Biochemist: The surface this nanobody covers is a helical stretch and the loop that follows it on the TrpR-like protein YerC/YecD, or possibly one domain of it.

The target sequence is: MTIDTKISHTDSDALAEALLGMESIEEVKAFLDDLCTPSELRAFAERFKVARLLDEGQLSYREISERTGASTTTVTRVARFLREMPHQGYRRVLDKMKTEKK

The starting nanobody is: QVQLVESGGGLVQAGGSLRLSCAASGFTSTNYVMYWYRQAPGKEREWVAAISSRDGATRYADSVKGRFTISRDNAKNTVYLQMNSLKPEDTAVYYCNVWDLEDADDPKDYWGQGTQVTVSA

A model of the two together, with the target as the first chain:
Amino acid sequence: MTIDTKISHTDSDALAEALLGMESIEEVKAFLDDLCTPSELRAFAERFKVARLLDEGQLSYREISERTGASTTTVTRVARFLREMPHQGYRRVLDKMKTEKK
Amino acid sequence: QVQLVESGGGLVQAGGSLRLSCAASGFTSTNYVMYWYRQAPGKEREWVAAISSRDGATRYADSVKGRFTISRDNAKNTVYLQMNSLKPEDTAVYYCNVWDLEDADDPKDYWGQGTQVTVSA
Repeated sequence: MTIDTKISHTDSDALAEALLGMESIEEVKAFLDDLCTPSELRAFAERFKVARLLDEGQLSYREISERTGASTTTVTRVARFLREMPHQGYRRVLDKMKTEKK
Repeated sequence: QVQLVESGGGLVQAGGSLRLSCAASGFTSTNYVMYWYRQAPGKEREWVAAISSRDGATRYADSVKGRFTISRDNAKNTVYLQMNSLKPEDTAVYYCNVWDLEDADDPKDYWGQGTQVTVSA
């Protein structure tokens, strides 16, 4: 019958499945280039770099801010996602990357 | 104005149970995380538990896993912390915290005043 205005999770699932189906870095980058504005992609990459540096545990928040150009507010936000967010999205990705490097 | 009011703290013997409540008012966000933190005398505040508003996902600090349960009553805009098998080292002021993520570029952070939990041997 009718339009289901509560299907936003379905839309986000479709996006996740598209990403999961990618077979190469080249395909993922092409999709991200089409999907994102340059500023969106830069913001995503910045947050992920902050997460990687936080996980290494060698730098203070201020040092991470200086190296990445991210504000200290951004660094604190990413740290809270890394430590205290229920879904642990950053943790899962970072752990996989450590395994692949070895 | 957003206000968070904790209640349910008190004195309890080791092995006992206690349920903390956090009532939120003035809060209209649909994308947030509610947390419990605690701070023992002379120590830094530490995270205890979290629950997401979006899907109810929960997470716990290792020190309380299996003993504490965070839950939410959406109808009353209230979050609970059920604390079982309490130990003296659980003694602390417990704080409710909301991290409002409705605006991803400007998240808001709200804190309650805290409620004392004392666990005697």

Structural biologist: The helix presents R77, R80, F81 and R83, and the loop runs from E84 to Q88. Numbering is sequential along each chain, with no antibody scheme. All structures and binding effects here are computed rather than measured, and may be mistaken.

Biochemist: The first round is Y35→Q in the nanobody's CDR1, where the tyrosine lies against the target's R80 and E84. Would it tighten or loosen the predicted grip?

Structural biologist: Neither, likely. Glutamine only grazes those residues, and the binder's Y37 and W99 lose some packing, while its S52 and A57 meet the target's P86. The ring seems dispensable, but the starting design stays.

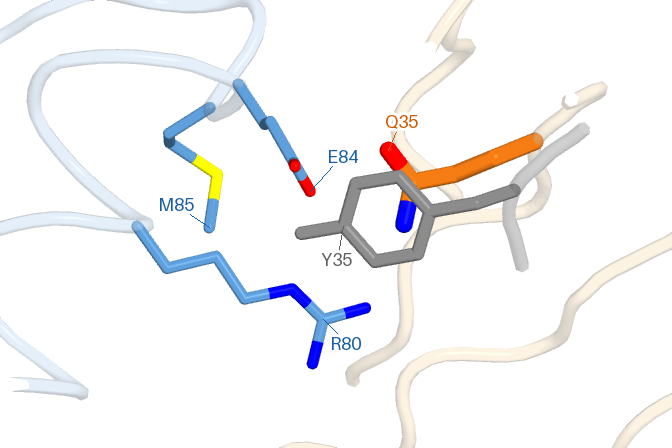
Y35→Q beside R80, E84 and M85, with the old side chain gray, the new one orange and the target's residues blue. Dashes in these pictures mark polar contacts in a single prediction; the text counts only contacts that most of the models share.

Biochemist: In CDR3, P107 just brushes the target's R77. Is predicted binding stronger or weaker with P107→D?

Structural biologist: Neither; about equal. An acid near an arginine could form a salt bridge, but this aspartate finds no lasting partner. The proline remains.

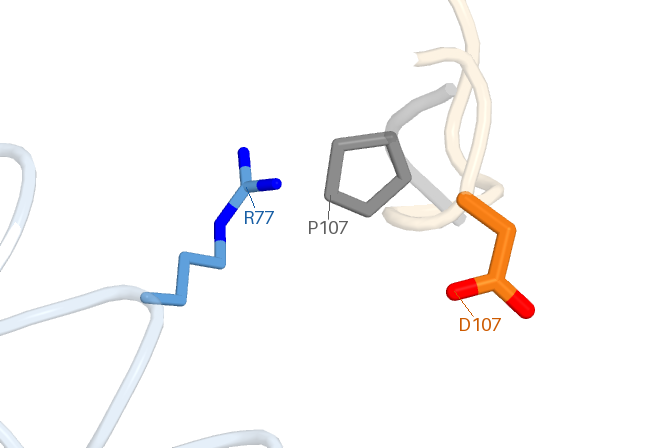
P107→D near the target's R77.

Biochemist: L101, also in CDR3, rests on the target's F81. Does the L101→F variant gain or lose affinity in the predictions?

Structural biologist: It loses affinity, and no reliable binding arrangement emerges. Aromatic rings can stack well, but a larger, stiffer side chain may fit poorly here.

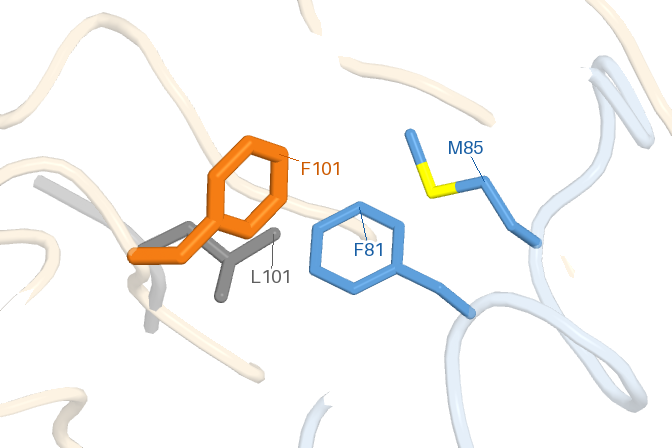
L101→F with the target's F81 and M85.

Biochemist: W99 in CDR3 spreads across the target's R77, R80 and F81. Does W99→I reduce predicted binding?

Structural biologist: Yes, it reduces it, and the variant cannot be placed with confidence. Tryptophan offers a broad, flat face to arginines and to another ring, which a small branched side chain probably cannot replace.

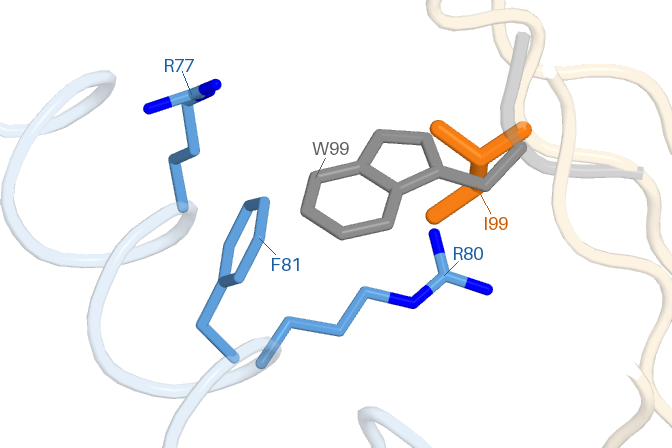
W99→I, laid onto the earlier design's pose, with the target's R77, R80 and F81.

Biochemist: Back at Y35, against the target's R80 and E84, what is Y35→N expected to do to the interaction?

Structural biologist: Nothing notable; it holds. Asparagine hardly reaches R80, and the binder's Y37 stops packing against E84. As with glutamine, a polar amide brings no evident advantage, so the starting design stands.

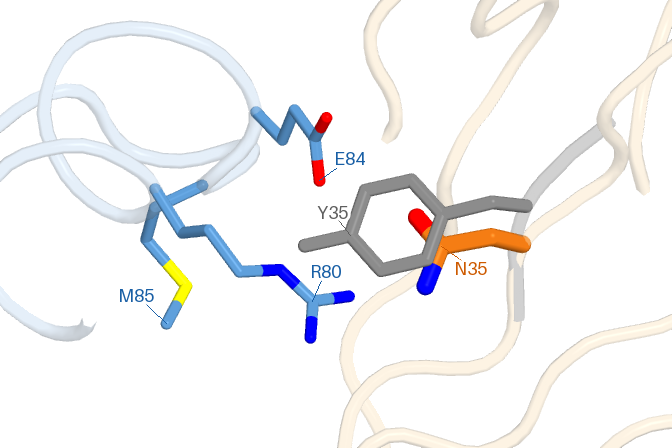
Y35→N with the target's R80, E84 and M85.

Biochemist: Would Y35→L, replacing that same ring on R80 and E84, tighten or loosen the modelled grip?

Structural biologist: Tighten it, and this becomes the best design so far. Leucine touches R80 and E84 only lightly, so the contacts don't explain the gain. Perhaps a compact nonpolar side chain settles among its neighbors better than a ring or an amide.

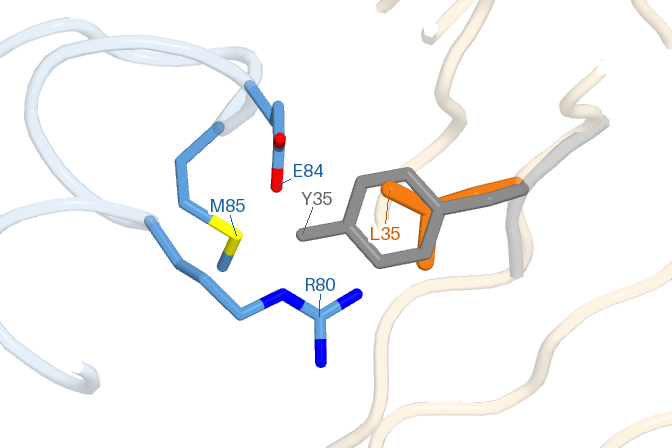
Y35→L with the target's R80, E84 and M85.

Biochemist: R59 in CDR2 hydrogen-bonds to the backbone of the target's R83 and lies along P86 and Q88. Is binding predicted to be stronger or weaker with R59→G?

Structural biologist: About equal. Glycine keeps only a faint touch on P86, which suggests the arginine's contacts contribute little overall. A long, flexible side chain may pay for its bonds by losing freedom and surrounding water. With no gain, R59 stays.

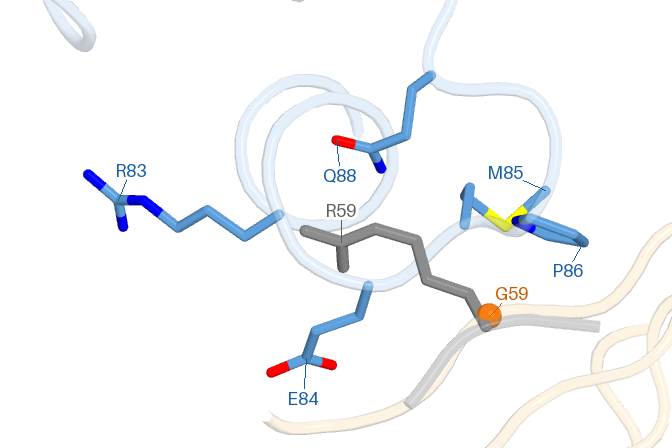
R59→G beside the target's R83 through P86, and Q88.

Biochemist: D55 in CDR2 hydrogen-bonds to the target's H87. Does D55→N gain or lose computed affinity against the best design so far?

Structural biologist: It loses affinity, leaving no trustworthy model of the complex. Asparagine has nearly the same shape but no charge, so the histidine may prefer a carboxylate as its partner.

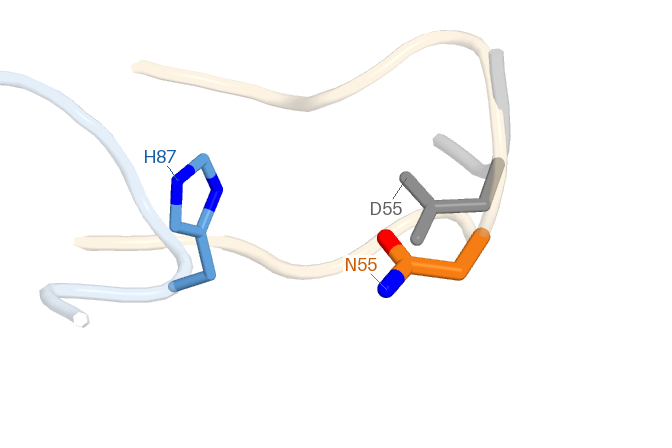
D55→N with the target's H87.

Biochemist: In the current design, the binder's W99 covers the target's M85 as well as R77, R80 and F81. Does W99→L reduce predicted binding?

Structural biologist: Yes, and again the placement is uncertain. Leucine and isoleucine both fall short, so hydrophobicity alone seems insufficient. The breadth of the aromatic ring probably matters.

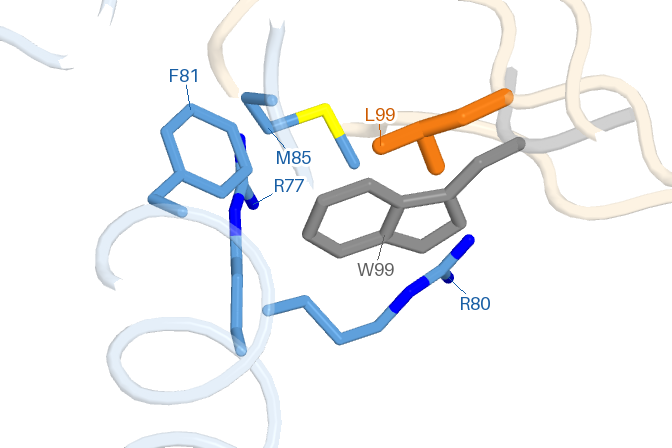
W99→L with the target's R77, R80, F81 and M85.

Biochemist: What does D55→A do to the modelled interaction, given the aspartate's hydrogen bond to the target's H87?

Structural biologist: It loosens it, with no dependable pose. Alanine's side chain cannot make that bond. Together with the asparagine result, this points to the acidic group, though aspartate might also help shape CDR2.

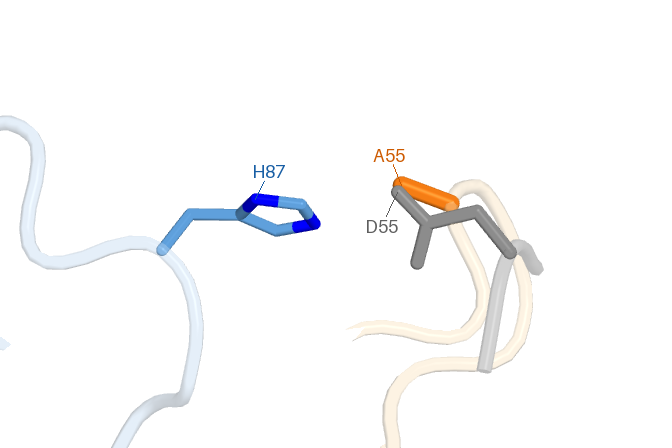
D55→A with the target's H87.

Biochemist: N97 in CDR3 hydrogen-bonds to the target's R80. Would N97→G tighten or loosen the predicted grip?

Structural biologist: Neither, likely. The bond goes, as does packing of the binder's A57 on H87 and W99 on R77. R80 has other partners in the nanobody's Y37 and D109, which may make this one expendable. The mutation is not carried forward.

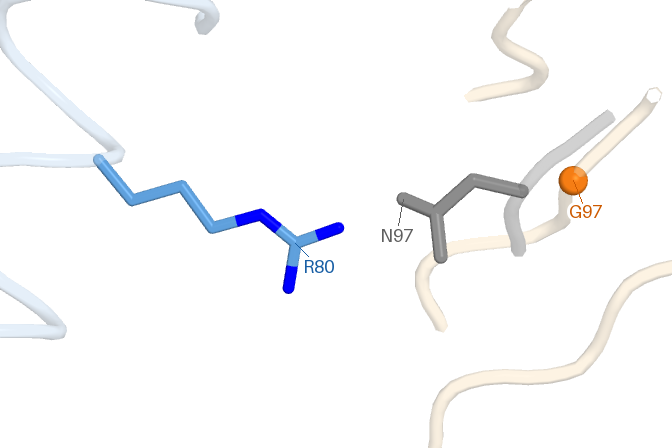
N97→G with the target's R80.

Biochemist: V33 in CDR1 sits on the target's M85 and P86. Should we expect stronger or weaker binding from V33→R?

Structural biologist: Neither; it is predicted to be about equal. Arginine keeps M85 but gives up P86. Elsewhere, the binder's L35 and R59 reach M85, and its A104 makes a backbone hydrogen bond with R77. These changes may offset one another, and valine stays.

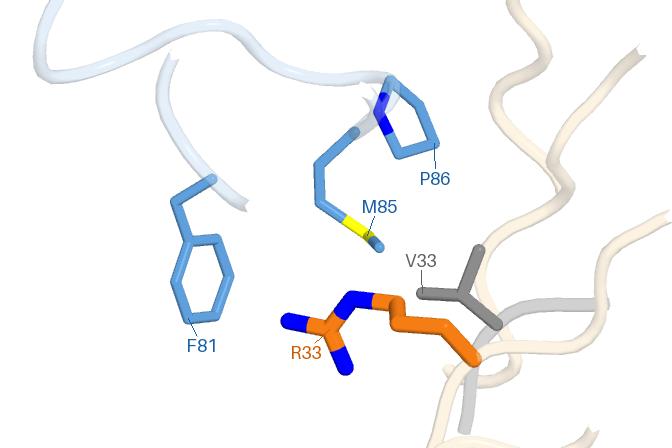
V33→R with the target's F81, M85 and P86.

Biochemist: Take L101→P, where the CDR3 leucine leans on the target's F81. Does it gain or lose predicted affinity?

Structural biologist: It gains affinity, giving a new best design so far that carries both L35 and P101. Proline still meets F81, and its backbone now hydrogen-bonds to R77. The binder's A104 also packs against R77, P107 against T73 and L35 against M85. Proline restricts the backbone, so it may hold CDR3 in a shape that suits the helix.

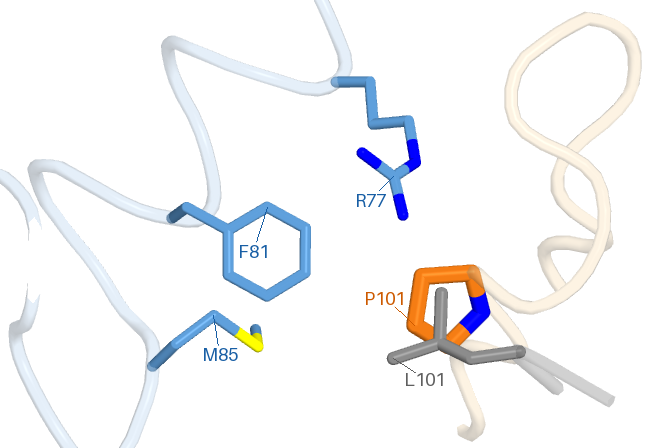
L101→P with the target's R77, F81 and M85.

Biochemist: Starting from that proline, with its R77 bond and F81 contact, does P101→Y reduce modelled binding?

Structural biologist: Yes, it reduces it. Tyrosine keeps both interactions and adds M85, while the binder's L35 loses M85, so contacts alone don't account for the drop. Losing proline's rigidity could, and phenylalanine also fared poorly at this position.

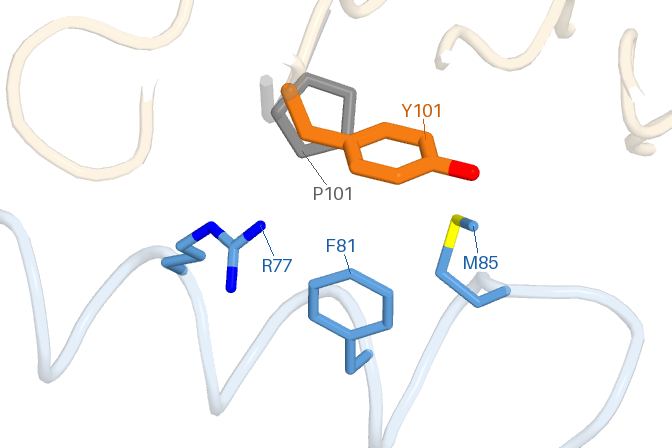
P101→Y with the target's R77, F81 and M85.

Biochemist: The binder's P107 now rests against the target's T73. What is P107→D predicted to do to the interaction in this setting?

Structural biologist: It loosens it. Aspartate again has no stable partner. The binder also loses the P101 bond and A104 packing at R77, and the A57 contact with H87. This mutation was neutral earlier, so P107 seems to matter once CDR3 lies closer along the helix.

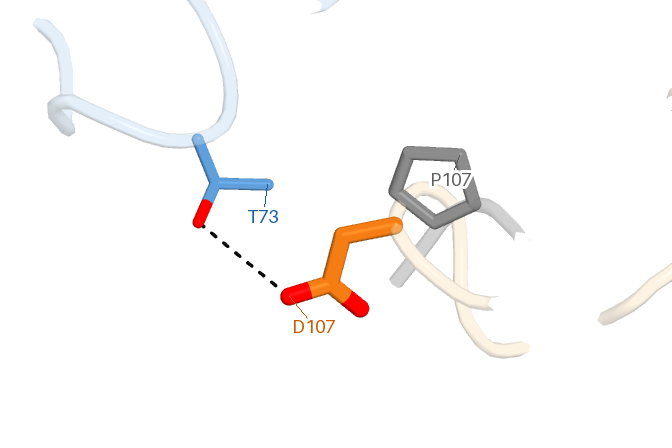
P107→D near the target's T73.

Biochemist: Would R59→K tighten or loosen the computed grip? The arginine bonds to the target's R83 backbone and contacts P86 and Q88.

Structural biologist: Neither, likely. Lysine keeps the bond and Q88, and the binder's R54 gains a hydrogen bond to H87, while P101 and A104 lose their target contacts. Like glycine, lysine suggests a tolerant position. The best design so far keeps arginine.

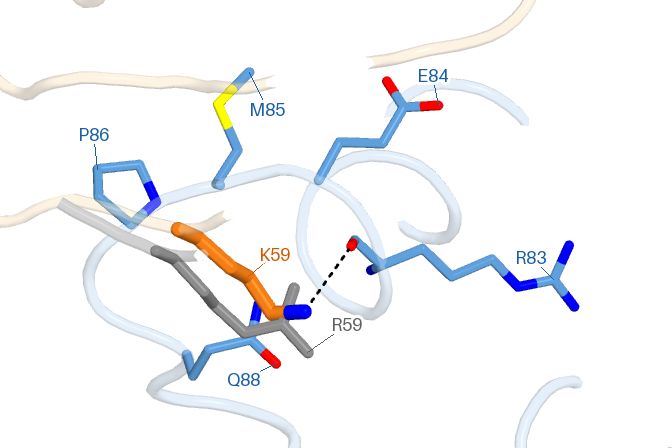
R59→K beside the target's R83 through P86, and Q88.

Biochemist: A50 in CDR2 sits against the target's P86. Is predicted binding stronger or weaker with A50→Q?

Structural biologist: Much weaker, and no convincing complex forms in the model. Alanine's methyl group probably leaves just enough room for the target's loop, which a longer, polar glutamine would crowd.

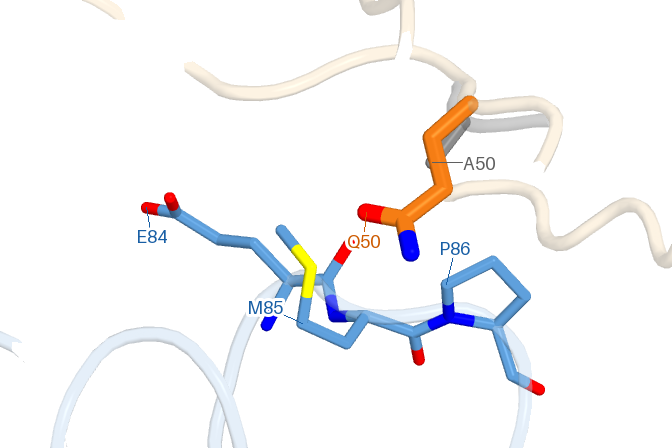
A50→Q, laid onto the earlier design's pose, with the target's E84, M85 and P86.

Biochemist: Returning to the binder's V33, on the target's M85 and P86, is V33→Y expected to gain or lose affinity?

Structural biologist: It gains predicted affinity and becomes the best design so far. Tyrosine keeps both contacts and extends to F81. The binder's A57 picks up P86 and R59 picks up M85, although A104 leaves R77. Arginine brought no gain here, so the benefit probably comes from a ring spanning this nonpolar patch rather than from length alone.

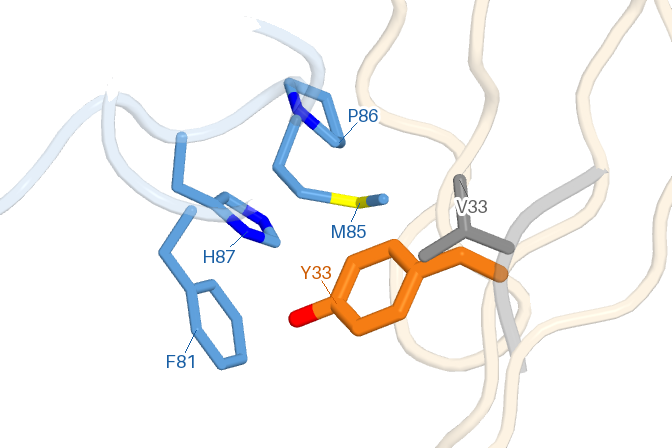
V33→Y with the target's F81, M85, P86 and H87.

Biochemist: D106 in CDR3 has no persistent contact with the target. Does D106→N reduce predicted binding?

Structural biologist: No, binding holds. Asparagine skims the target's T73, and the binder's A104 returns to R77. The charge seems unimportant at the edge of the interface, and aspartate is retained.

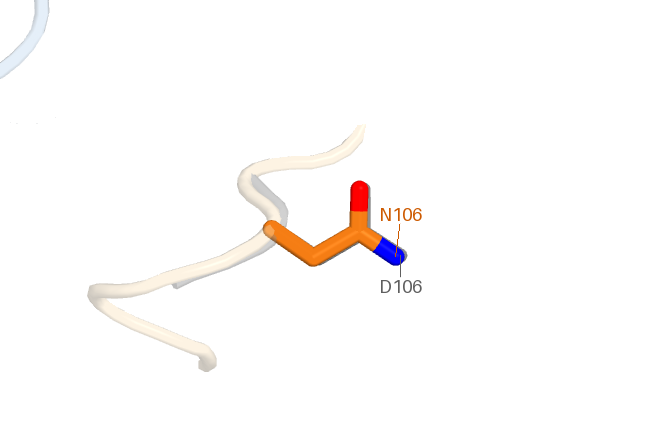
D106→N, with no target residue close enough to be drawn.

Biochemist: Which design comes out best overall?

Structural biologist: The one combining Y35→L, L101→P and V33→Y. It is predicted to bind far better than the starting nanobody, with moderate confidence in the modelled interface.

Its sequence is: QVQLVESGGGLVQAGGSLRLSCAASGFTSTNYYMLWYRQAPGKEREWVAAISSRDGATRYADSVKGRFTISRDNAKNTVYLQMNSLKPEDTAVYYCNVWDPEDADDPKDYWGQGTQVTVSA

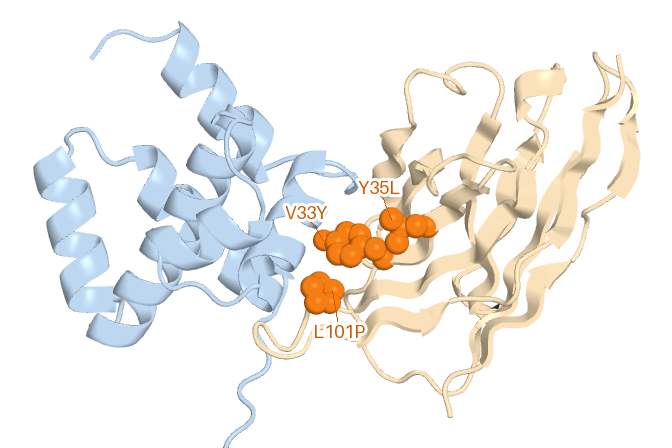
The whole final complex, with the target pale blue, the binder pale orange and the side chains that differ from the start as orange spheres.

Biochemist: So what does this target want from a binder?

Structural biologist: The predictions favor broad aromatic cover on the target's helix and the start of its loop. The binder's W99 spans R77, R80, F81 and M85, while Y33 covers F81, M85 and P86. Nearby, leucine does best of the residues tried at 35. Prolines at 101 and 107 appear to keep CDR3 seated along the target's T73, R77 and F81. In CDR2, the models favor a small residue at 50, facing P86, and aspartate at 55, facing H87.

The binder's D109 forms a salt bridge with R80, Y37 hydrogen-bonds to R80 and E84, and W47 lies against E84, but these positions were never varied, so their importance is untested. Positions 59, 97 and 106 look tolerant, even though 59 and 97 make hydrogen bonds. The predictions argue against an aliphatic residue at 99, an aromatic one at 101, removing the acid at 55, aspartate at 107 once P101 is present and, most strongly, a long polar side chain such as glutamine at 50.